The starting design was an antibody Fv against an Ig-like V-type domain of the donkey polymeric immunoglobulin receptor. It sat across a patch of strands and loops, held by all three CDRs of its heavy chain (HC) and by CDR-L1 and CDR-L3 of its light chain (LC).

Target: GGKVSISCPFTSANLPNVKSVCKQIADKHCVRVIDSAGYKEPSYEGRAKLIIQGTTQTEFFFIIDQLQVEDDGKYVCQAGDDSSGDKSNVDLHV

Starting design: VH: QVQLVQSGAEVKKPGASVKVSCKASGYSFTNYYIHWVRQAPGQGLEWMGYIDPEEGDTKYNEKFKGKATMTSDTSASTAYMELSSLRSDDTAVYYCARRSGRTYDLAYWGQGTTVTVSS VL: DIVMTQSPSTLSASVGDRVTITCKASQSISKKLAWYQQKPGKAPKLLISDATTLQSGVPSRFSGSGSGTEFTLTISSLQPDDFATYFCQQSYSFPWTFGQGTKLEIK

Predicted complex (target, then binder):
């Protein structure tokens, strides 16, 4: 039932670009959780949020409230939705 | 079946404001942003911004900051866009739209609301 | 802002013709490009997503290609229902931007 805020850094080239977070469920399979173009995976509805602060901050935050055991795992943050986008990995232990 | 139904045409004088509504049905309203797109007479399309109806968060195309205010009412499954200090060059058709489920492309569109600003 | 430039602005063609409309982005947008069809008095209709994916219910004579900065919409055998204005739109970077449109007219 806790809350976590995950910091997702990126480079300034991706300031205007779509931000996303996916959860890795297999070695090469990452399932979209949320993005800044208006998607939120149903199991995270009401408890997941992206915070993208202004046009100059090169960090966005992924927030999960009401933590569940199923939320445990590896998350990939991305700025720029292509192969050249900035990626960062975060392990979440619940 | 996803449906976006907008309020009817408006005729306004310069300096007035107008509030356009966009009622959504056929999906969970809070799962998707509502985007607003403008089309001036005989012109192309301009993305104005979006609202996240779950959080109330907005993103505006810089061109429309101070002109447009986007809000929503989750209990009514309705998004709103208010245009303030209307001028004749605000005359346009205003659309609400929602993305598809898999891609960012705008798959669902309201029928459009014509706003006419004239003396 | 990413500028989307369509060519041609107006295209005159006959039923049965193969037509090609191009869209150029001022910087790479990967495959984050959509094509829309718009008829007078109507909302735009999504035809193609992610540069190449045909939307359900859209006739197979429509196809899209391209990646990066150059994209093409092709209608393989023009039908009377296809006379309309076509717009490309990028969804890679905010603000999302549209091309200026290509009006496809009966010759």
């Amino acid at each position: 039932g806790g809350k976590v805020s995950i910091s997702c850094p990126f480079t300034s080239a991706n300031l205007p670009n779509v931000k996303s977070v996916c959860k890795q469920i297999a070695d090469k399979h990452c399932v979209r959780v949320i993005d800044s173009a208006g998607y939120k995976e149903p199991s995270y509805e009401g408890r997941a949020k992206l915070i993208i602060q202004g046009t100059t901050q090169t960090e966005f935050f992924f927030i999960i409230d009401q933590l569940q055991v199923e939320d445990d795992g590896k998350y990939v943050c991305q700025a720029g939705d292509d192969s050249s986008g900035d990626k960062s990995n975060v392990d979440l232990h619940v | 079946q996803v449906q976006l139904v907008q309020s009817g045409a408006e005729v306004k004088k310069p300096g007035a404001s107008v509030k356009v509504s966009c009622k959504a049905s056929g999906y969970s309203f809070t799962n998707y942003y509502i985007h607003w797109v403008r089309q001036a007479p005989g012109q192309g399309l301009e993305w104005m911004g979006y609202i996240d109806p779950e959080e109330g968060d907005t993103k505006y195309n810089e061109k429309f900051k101070g002109k447009a205010t986007m809000t929503s009412d989750t209990s009514a499954s309705t998004a709103y866009m208010e245009l303030s200090s209307l001028r004749s060059d605000d005359t346009a058709v205003y659309y609400c739209a929602r993305r598809s489920g898999r891609t960012y492309d705008l798959a669902y569109w309201g029928q459009g609301t014509t706003v006419t600003v004239s003396s | 802002d990413i500028v989307m430039t369509q060519s041609p602005s107006t295209l005159s063609a006959s039923v049965g013709d193969r037509v090609t409309i191009t869209c150029k982005a001022s910087q790479s947008i990967s495959k984050k490009l959509a094509w829309y069809q718009q008829k007078p008095g109507k909302a735009p209709k999504l035809l193609i997503s992610d540069a190449t994916t045909l939307q359900s219910g859209v006739p197979s004579r429509f196809s899209g290609s391209g990646s990066g900065t150059e994209f093409t919409l092709t209608i393989s055998s023009l039908q009377p229902d296809d006379f309309a204005t076509y717009f490309c739109q990028q969804s890679y970077s905010f603000p999302w931007t549209f091309g200026q449109g290509t009006k496809l007219e009966i010759k």

The structures and binding effects we'll discuss were all computed predictions, not measurements. Numbering is sequential along each chain.

In the middle of the site, HC Y33 lay against target S36, A37 and G38, HC R99 made a salt bridge with target D35, and HC Y104 reached target V18 and R32. On one flank, HC E54 and E55 paired with target K40 and K49. On the other, CDR-L3 followed the target loop from P16 to V18.

## Candidate 1: HC E55Q and R102P

Computed against the starting design, HC E55Q with R102P was positive for binding. In CDR-H2, HC Q55 gave up the salt bridge but still rested on target K49. In CDR-H3, HC R102 had found no lasting partner, whereas proline nestled against target R32 and Y39, its backbone hydrogen-bonded to that arginine. Removing a positive charge near another, and stiffening the loop, plausibly helped, though neither substitution was tested alone. Both were carried forward as the running best.

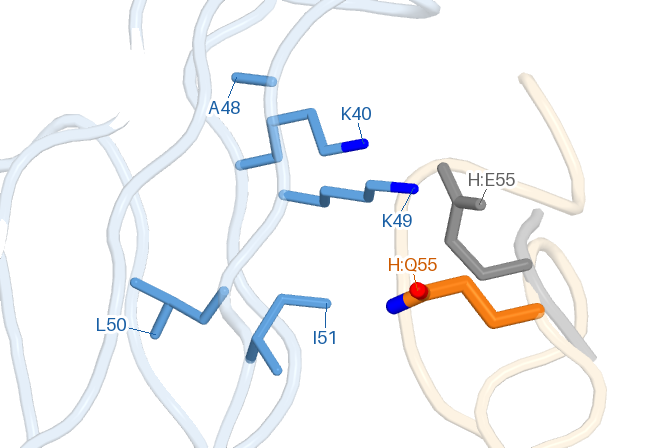
HC E55Q near target K40 and K49, with the old side chain gray, the new one orange and the target's residues blue. Dashes in these pictures mark polar contacts in a single prediction; the text goes by what most predictions agree on, which may be fewer bonds.

## Candidate 2: HC Y32S, Y50E and P102M

With HC Y32S, Y50E and P102M, predicted binding came out far weaker than for the running best. HC Y32 and P102 had both leaned on target Y39, and HC Y50 had hydrogen-bonded to the backbone of target S36. The variant could not be placed reliably, so we cannot say which change mattered.

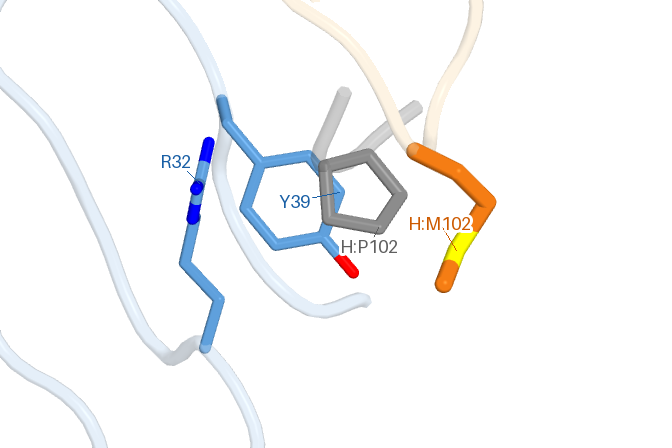
HC P102M beside target R32 and Y39.

## Candidate 3: HC N31Y and LC Y92S

The variant with HC N31Y and LC Y92S was predicted to perform far worse than the running best. HC Y31 kept contact with target E45 and added P42. LC S92 preserved a backbone hydrogen bond with target V18 but lost the ring's contacts with target N17, G80 and D81. Either bulk in CDR-H1 or lost packing in CDR-L3 could have been responsible.

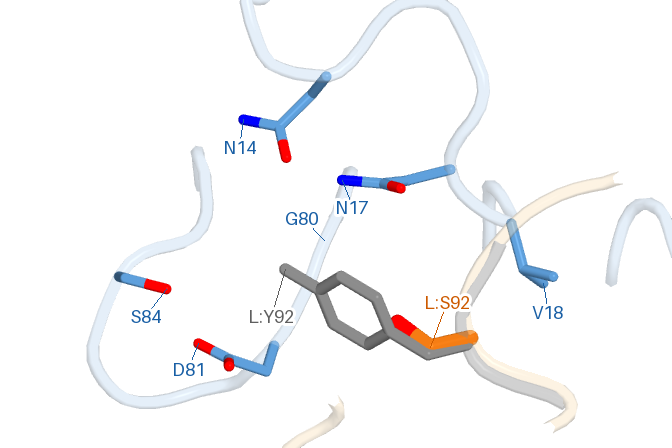
LC Y92S among target N17, V18, G80 and D81.

## Candidate 4: HC Y33H

The prediction marked HC Y33H as affinity-reducing. Histidine stayed against target A37 and G38, even adding a hydrogen bond to the glycine's backbone, but no longer reached target S36. The larger ring's coverage of this stretch seemed worth more than the extra bond.

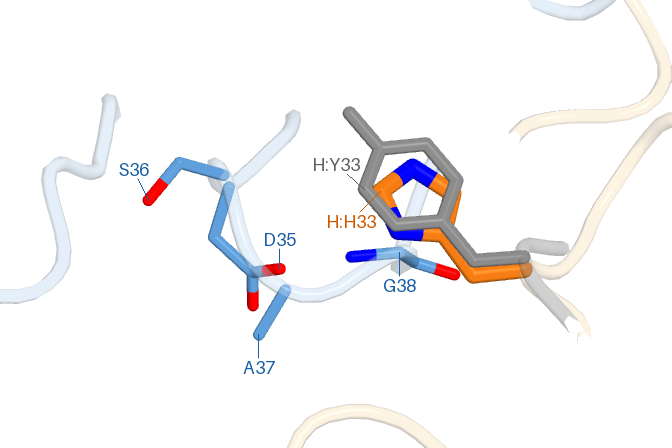
HC Y33H alongside target S36, A37 and G38.

## Candidate 5: HC G101S, HC Y104H and LC F94L

With the running best as the baseline, HC G101S, HC Y104H and LC F94L sharply lowered predicted affinity. HC G101 had only grazed target Y39, but both aromatic rings had pressed on target V18 and A37. No trustworthy pose emerged; shrinking both rings may have loosened that nonpolar cluster.

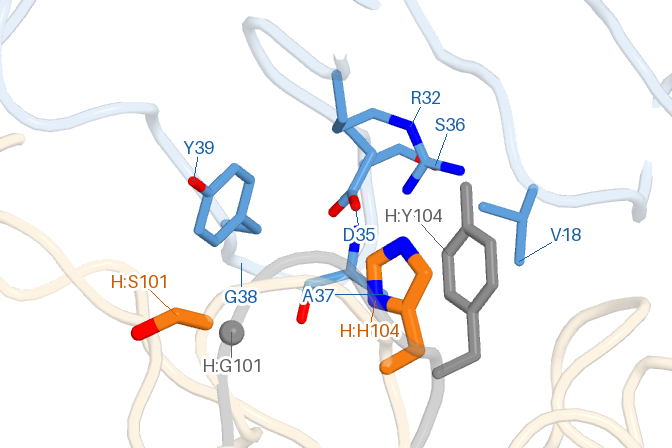
HC Y104H and G101S, laid onto the earlier design's pose, near target V18, R32, D35 and Y39.

## Candidate 6: HC Y33Q, Q55Y and G101V

If HC Y33Q, Q55Y and G101V were made, the prediction said, binding would be severely compromised. These replaced the ring over target S36 to G38, the glutamine on target K49 and a flexible CDR-H3 glycine. Losing the ring was a reasonable suspect, given the histidine result, but the new complex was too uncertain to read.

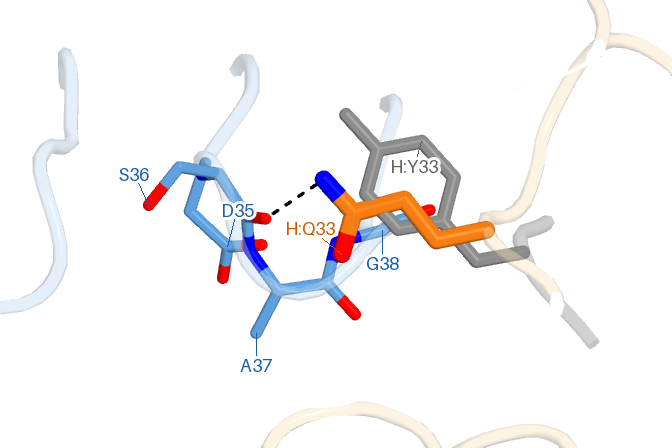
HC Y33Q next to target S36, A37 and G38.

## Candidate 7: HC P102R and LC S91Q

Computed against the running best, HC P102R with LC S91Q was negative for binding. The restored arginine again made no stable contact, and HC Y104 lost its packing against target R32 and D35. LC position 91 merely brushed target V18 either way. This suggested that the proline helped seat its CDR-H3 neighbor.

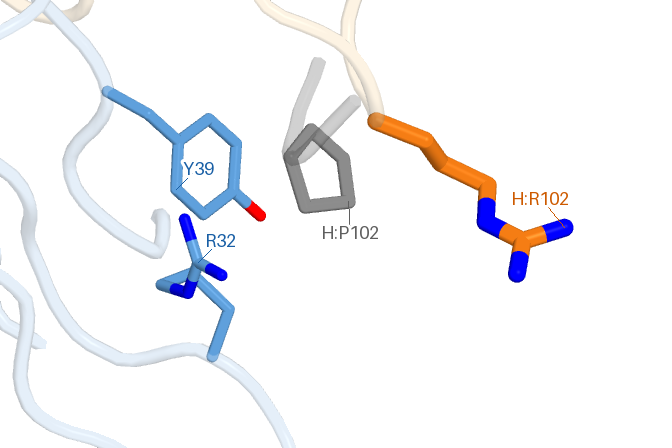
HC P102R beside target R32 and Y39.

## Candidate 8: HC P102R and LC S91T

With HC P102R and LC S91T, modelled binding came out much weaker than for the running best. The proline that had held target R32 and Y39 was gone again, and this time no dependable pose appeared. The steeper drop pointed to LC position 91, though its faint contact with target V18 offered no explanation.

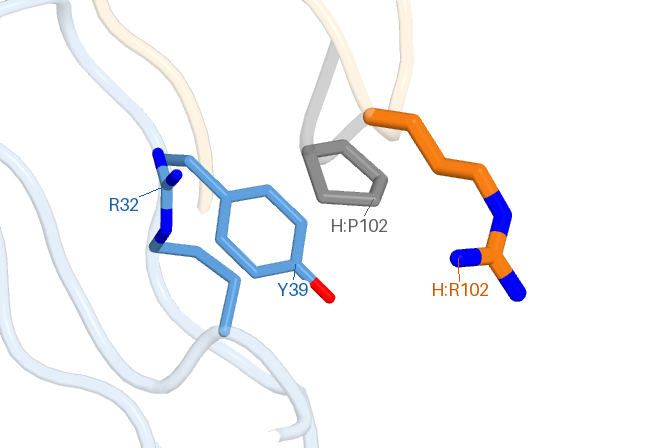
HC P102R shown with target R32 and Y39.

## Candidate 9: HC S28Y and Y33L

The HC S28Y and Y33L variant was expected to perform far worse than the running best. CDR-H1 lost both the serine that hydrogen-bonded to target E45 and the ring covering target S36 to G38. Branched leucine may have been a poor stand-in for a flat ring, but its placement remained unresolved.

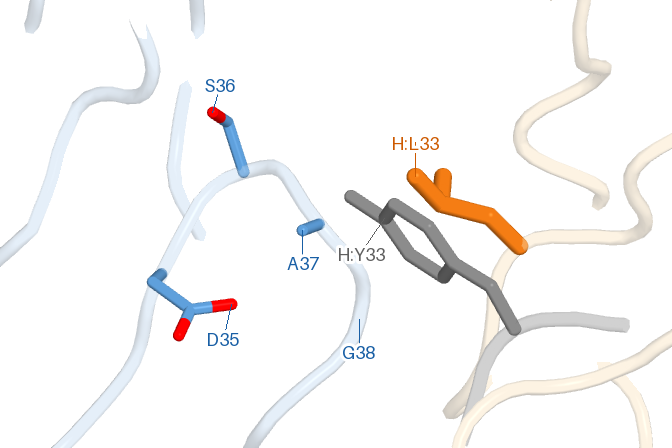
HC Y33L near target S36, A37 and G38.

## Candidate 10: HC Y32T

HC Y32T was predicted to be roughly affinity-neutral. It traded packing against target Y39 for a hydrogen bond to the backbone of target G38, while HC Y33 lost its own backbone bond there. Gains and losses apparently cancelled, and the running best kept its tyrosine.

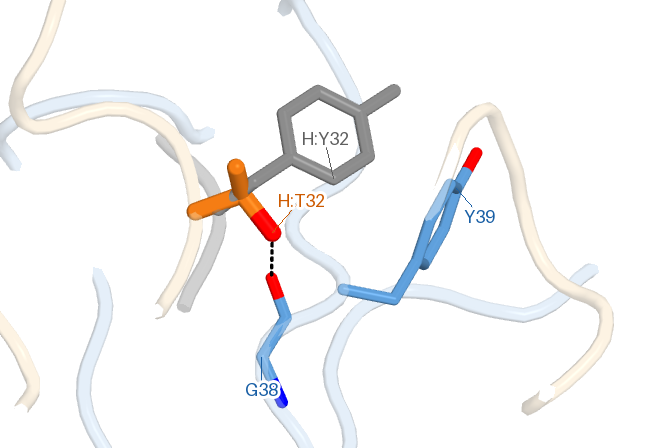
HC Y32T beside target G38 and Y39.

## Candidate 11: HC R99T

Relative to the running best, HC R99T raised predicted affinity. Notice what it gave up: a salt bridge with target D35 and a hydrogen bond to the backbone of target A37, a residue that threonine only skimmed. But the arginine had also sat close to target R32. Relief from that repulsion, or from crowding, may have outweighed the lost bonds. This became the running best.

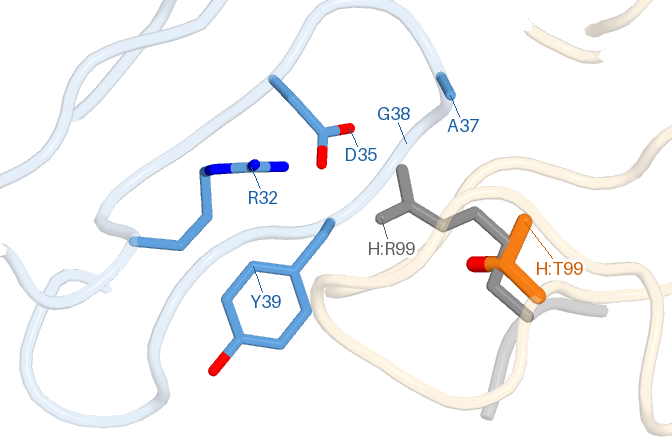
HC R99T among target R32, D35 and A37.

## Candidate 12: LC Y92N, S93A and W96F

Making LC Y92N, S93A and W96F was expected to improve binding. LC N92 kept the backbone bond to target V18 while shedding contacts with target N17 and G80 to D82. LC A93 exchanged a hydrogen bond to target N17 for packing against target P16 and N17, and LC F96 eased away from target A37. Across the site, HC N31 gained a backbone bond with target K40.

Smaller CDR-L3 side chains may have let the Fv settle differently. We cannot apportion credit, but the LC Y92 ring, also removed in candidate 3, was dispensable in this setting. All three substitutions were carried forward.

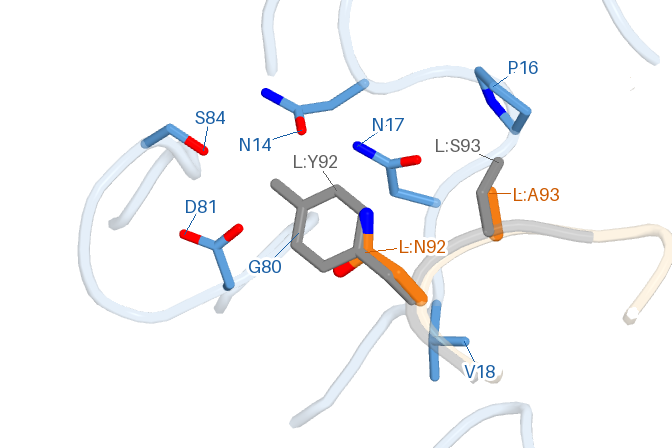
LC Y92N and S93A near target P16, N17, V18 and D81.

## Candidate 13: HC N31V, HC P102E and LC S91M

Computed against the running best, HC N31V, HC P102E and LC S91M were strongly negative for binding. Valine could not reproduce the asparagine's hydrogen bond to target E45, glutamate replaced the proline on target R32 and Y39, and methionine added bulk near target V18. With no credible pose, the cause stayed open.

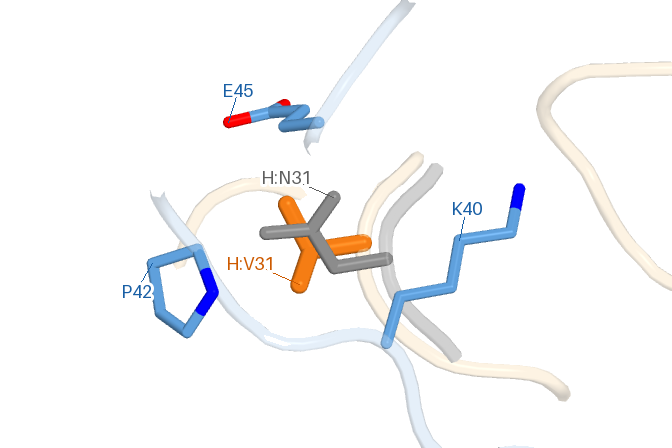
HC N31V near target K40, P42 and E45.

## Candidate 14: LC F94M

With LC F94M alone, predicted binding came out far weaker than for the running best. Phenylalanine had rested on target V18 and S36, its backbone bonded to target P16. The methionine variant found no convincing fit, suggesting that the rigid ring mattered beyond simple hydrophobicity.

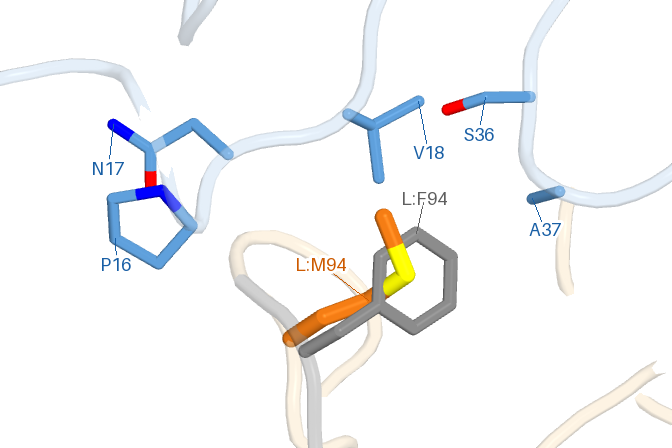
LC F94M beside target P16, V18 and S36.

## Candidate 15: HC Y104V

The HC Y104V variant was predicted to perform much worse than the running best. Tyrosine had spanned target V18, R32, D35 and A37. Valine was presumably too short to bridge them, although no reliable structure showed this directly.

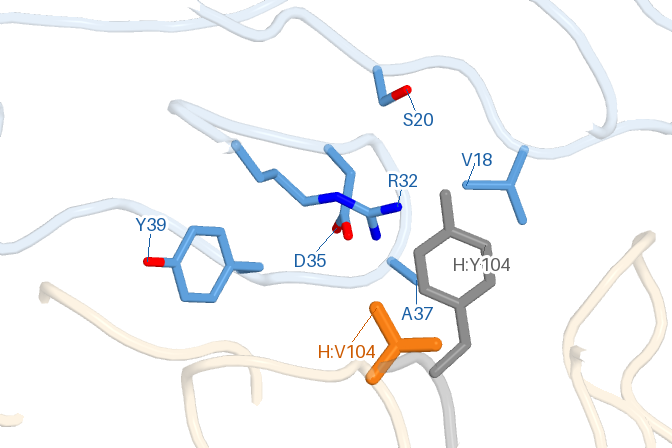
HC Y104V among target V18, R32, D35 and A37.

## What the predictions favored

The best design overall was candidate 12, predicted to bind far better than the start. It carried HC E55Q, R99T and R102P with LC Y92N, S93A and W96F.

Final design: VH: QVQLVQSGAEVKKPGASVKVSCKASGYSFTNYYIHWVRQAPGQGLEWMGYIDPEQGDTKYNEKFKGKATMTSDTSASTAYMELSSLRSDDTAVYYCARTSGPTYDLAYWGQGTTVTVSS VL: DIVMTQSPSTLSASVGDRVTITCKASQSISKKLAWYQQKPGKAPKLLISDATTLQSGVPSRFSGSGSGTEFTLTISSLQPDDFATYFCQQSNAFPFTFGQGTKLEIK

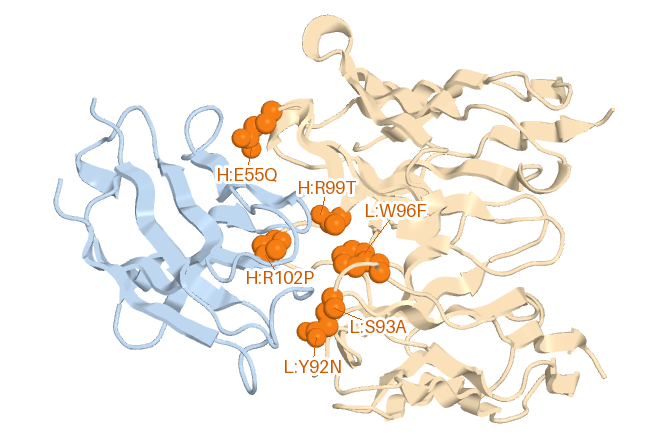
The whole final complex, with the target pale blue, the binder pale orange and side chains that differ from the start as orange spheres.

So what did this target want? The predictions favored three aromatic anchors: HC Y33 over target S36 to G38, HC Y104 between target V18 and R32, and LC F94 on target V18 and S36. Near target R32, they preferred compact, uncharged residues, with threonine at HC 99 and proline at HC 102. Polar contacts were retained at the rim, where HC S28 and N31 met target E45 and HC E54 paired with target K40. CDR-L3 did well with smaller side chains at LC 92, 93 and 96 and its backbone bonds intact.

The predictions argued against replacing those anchors, against arginine close to target R32 even when it offered a salt bridge, and, more tentatively, against enlarging LC S91.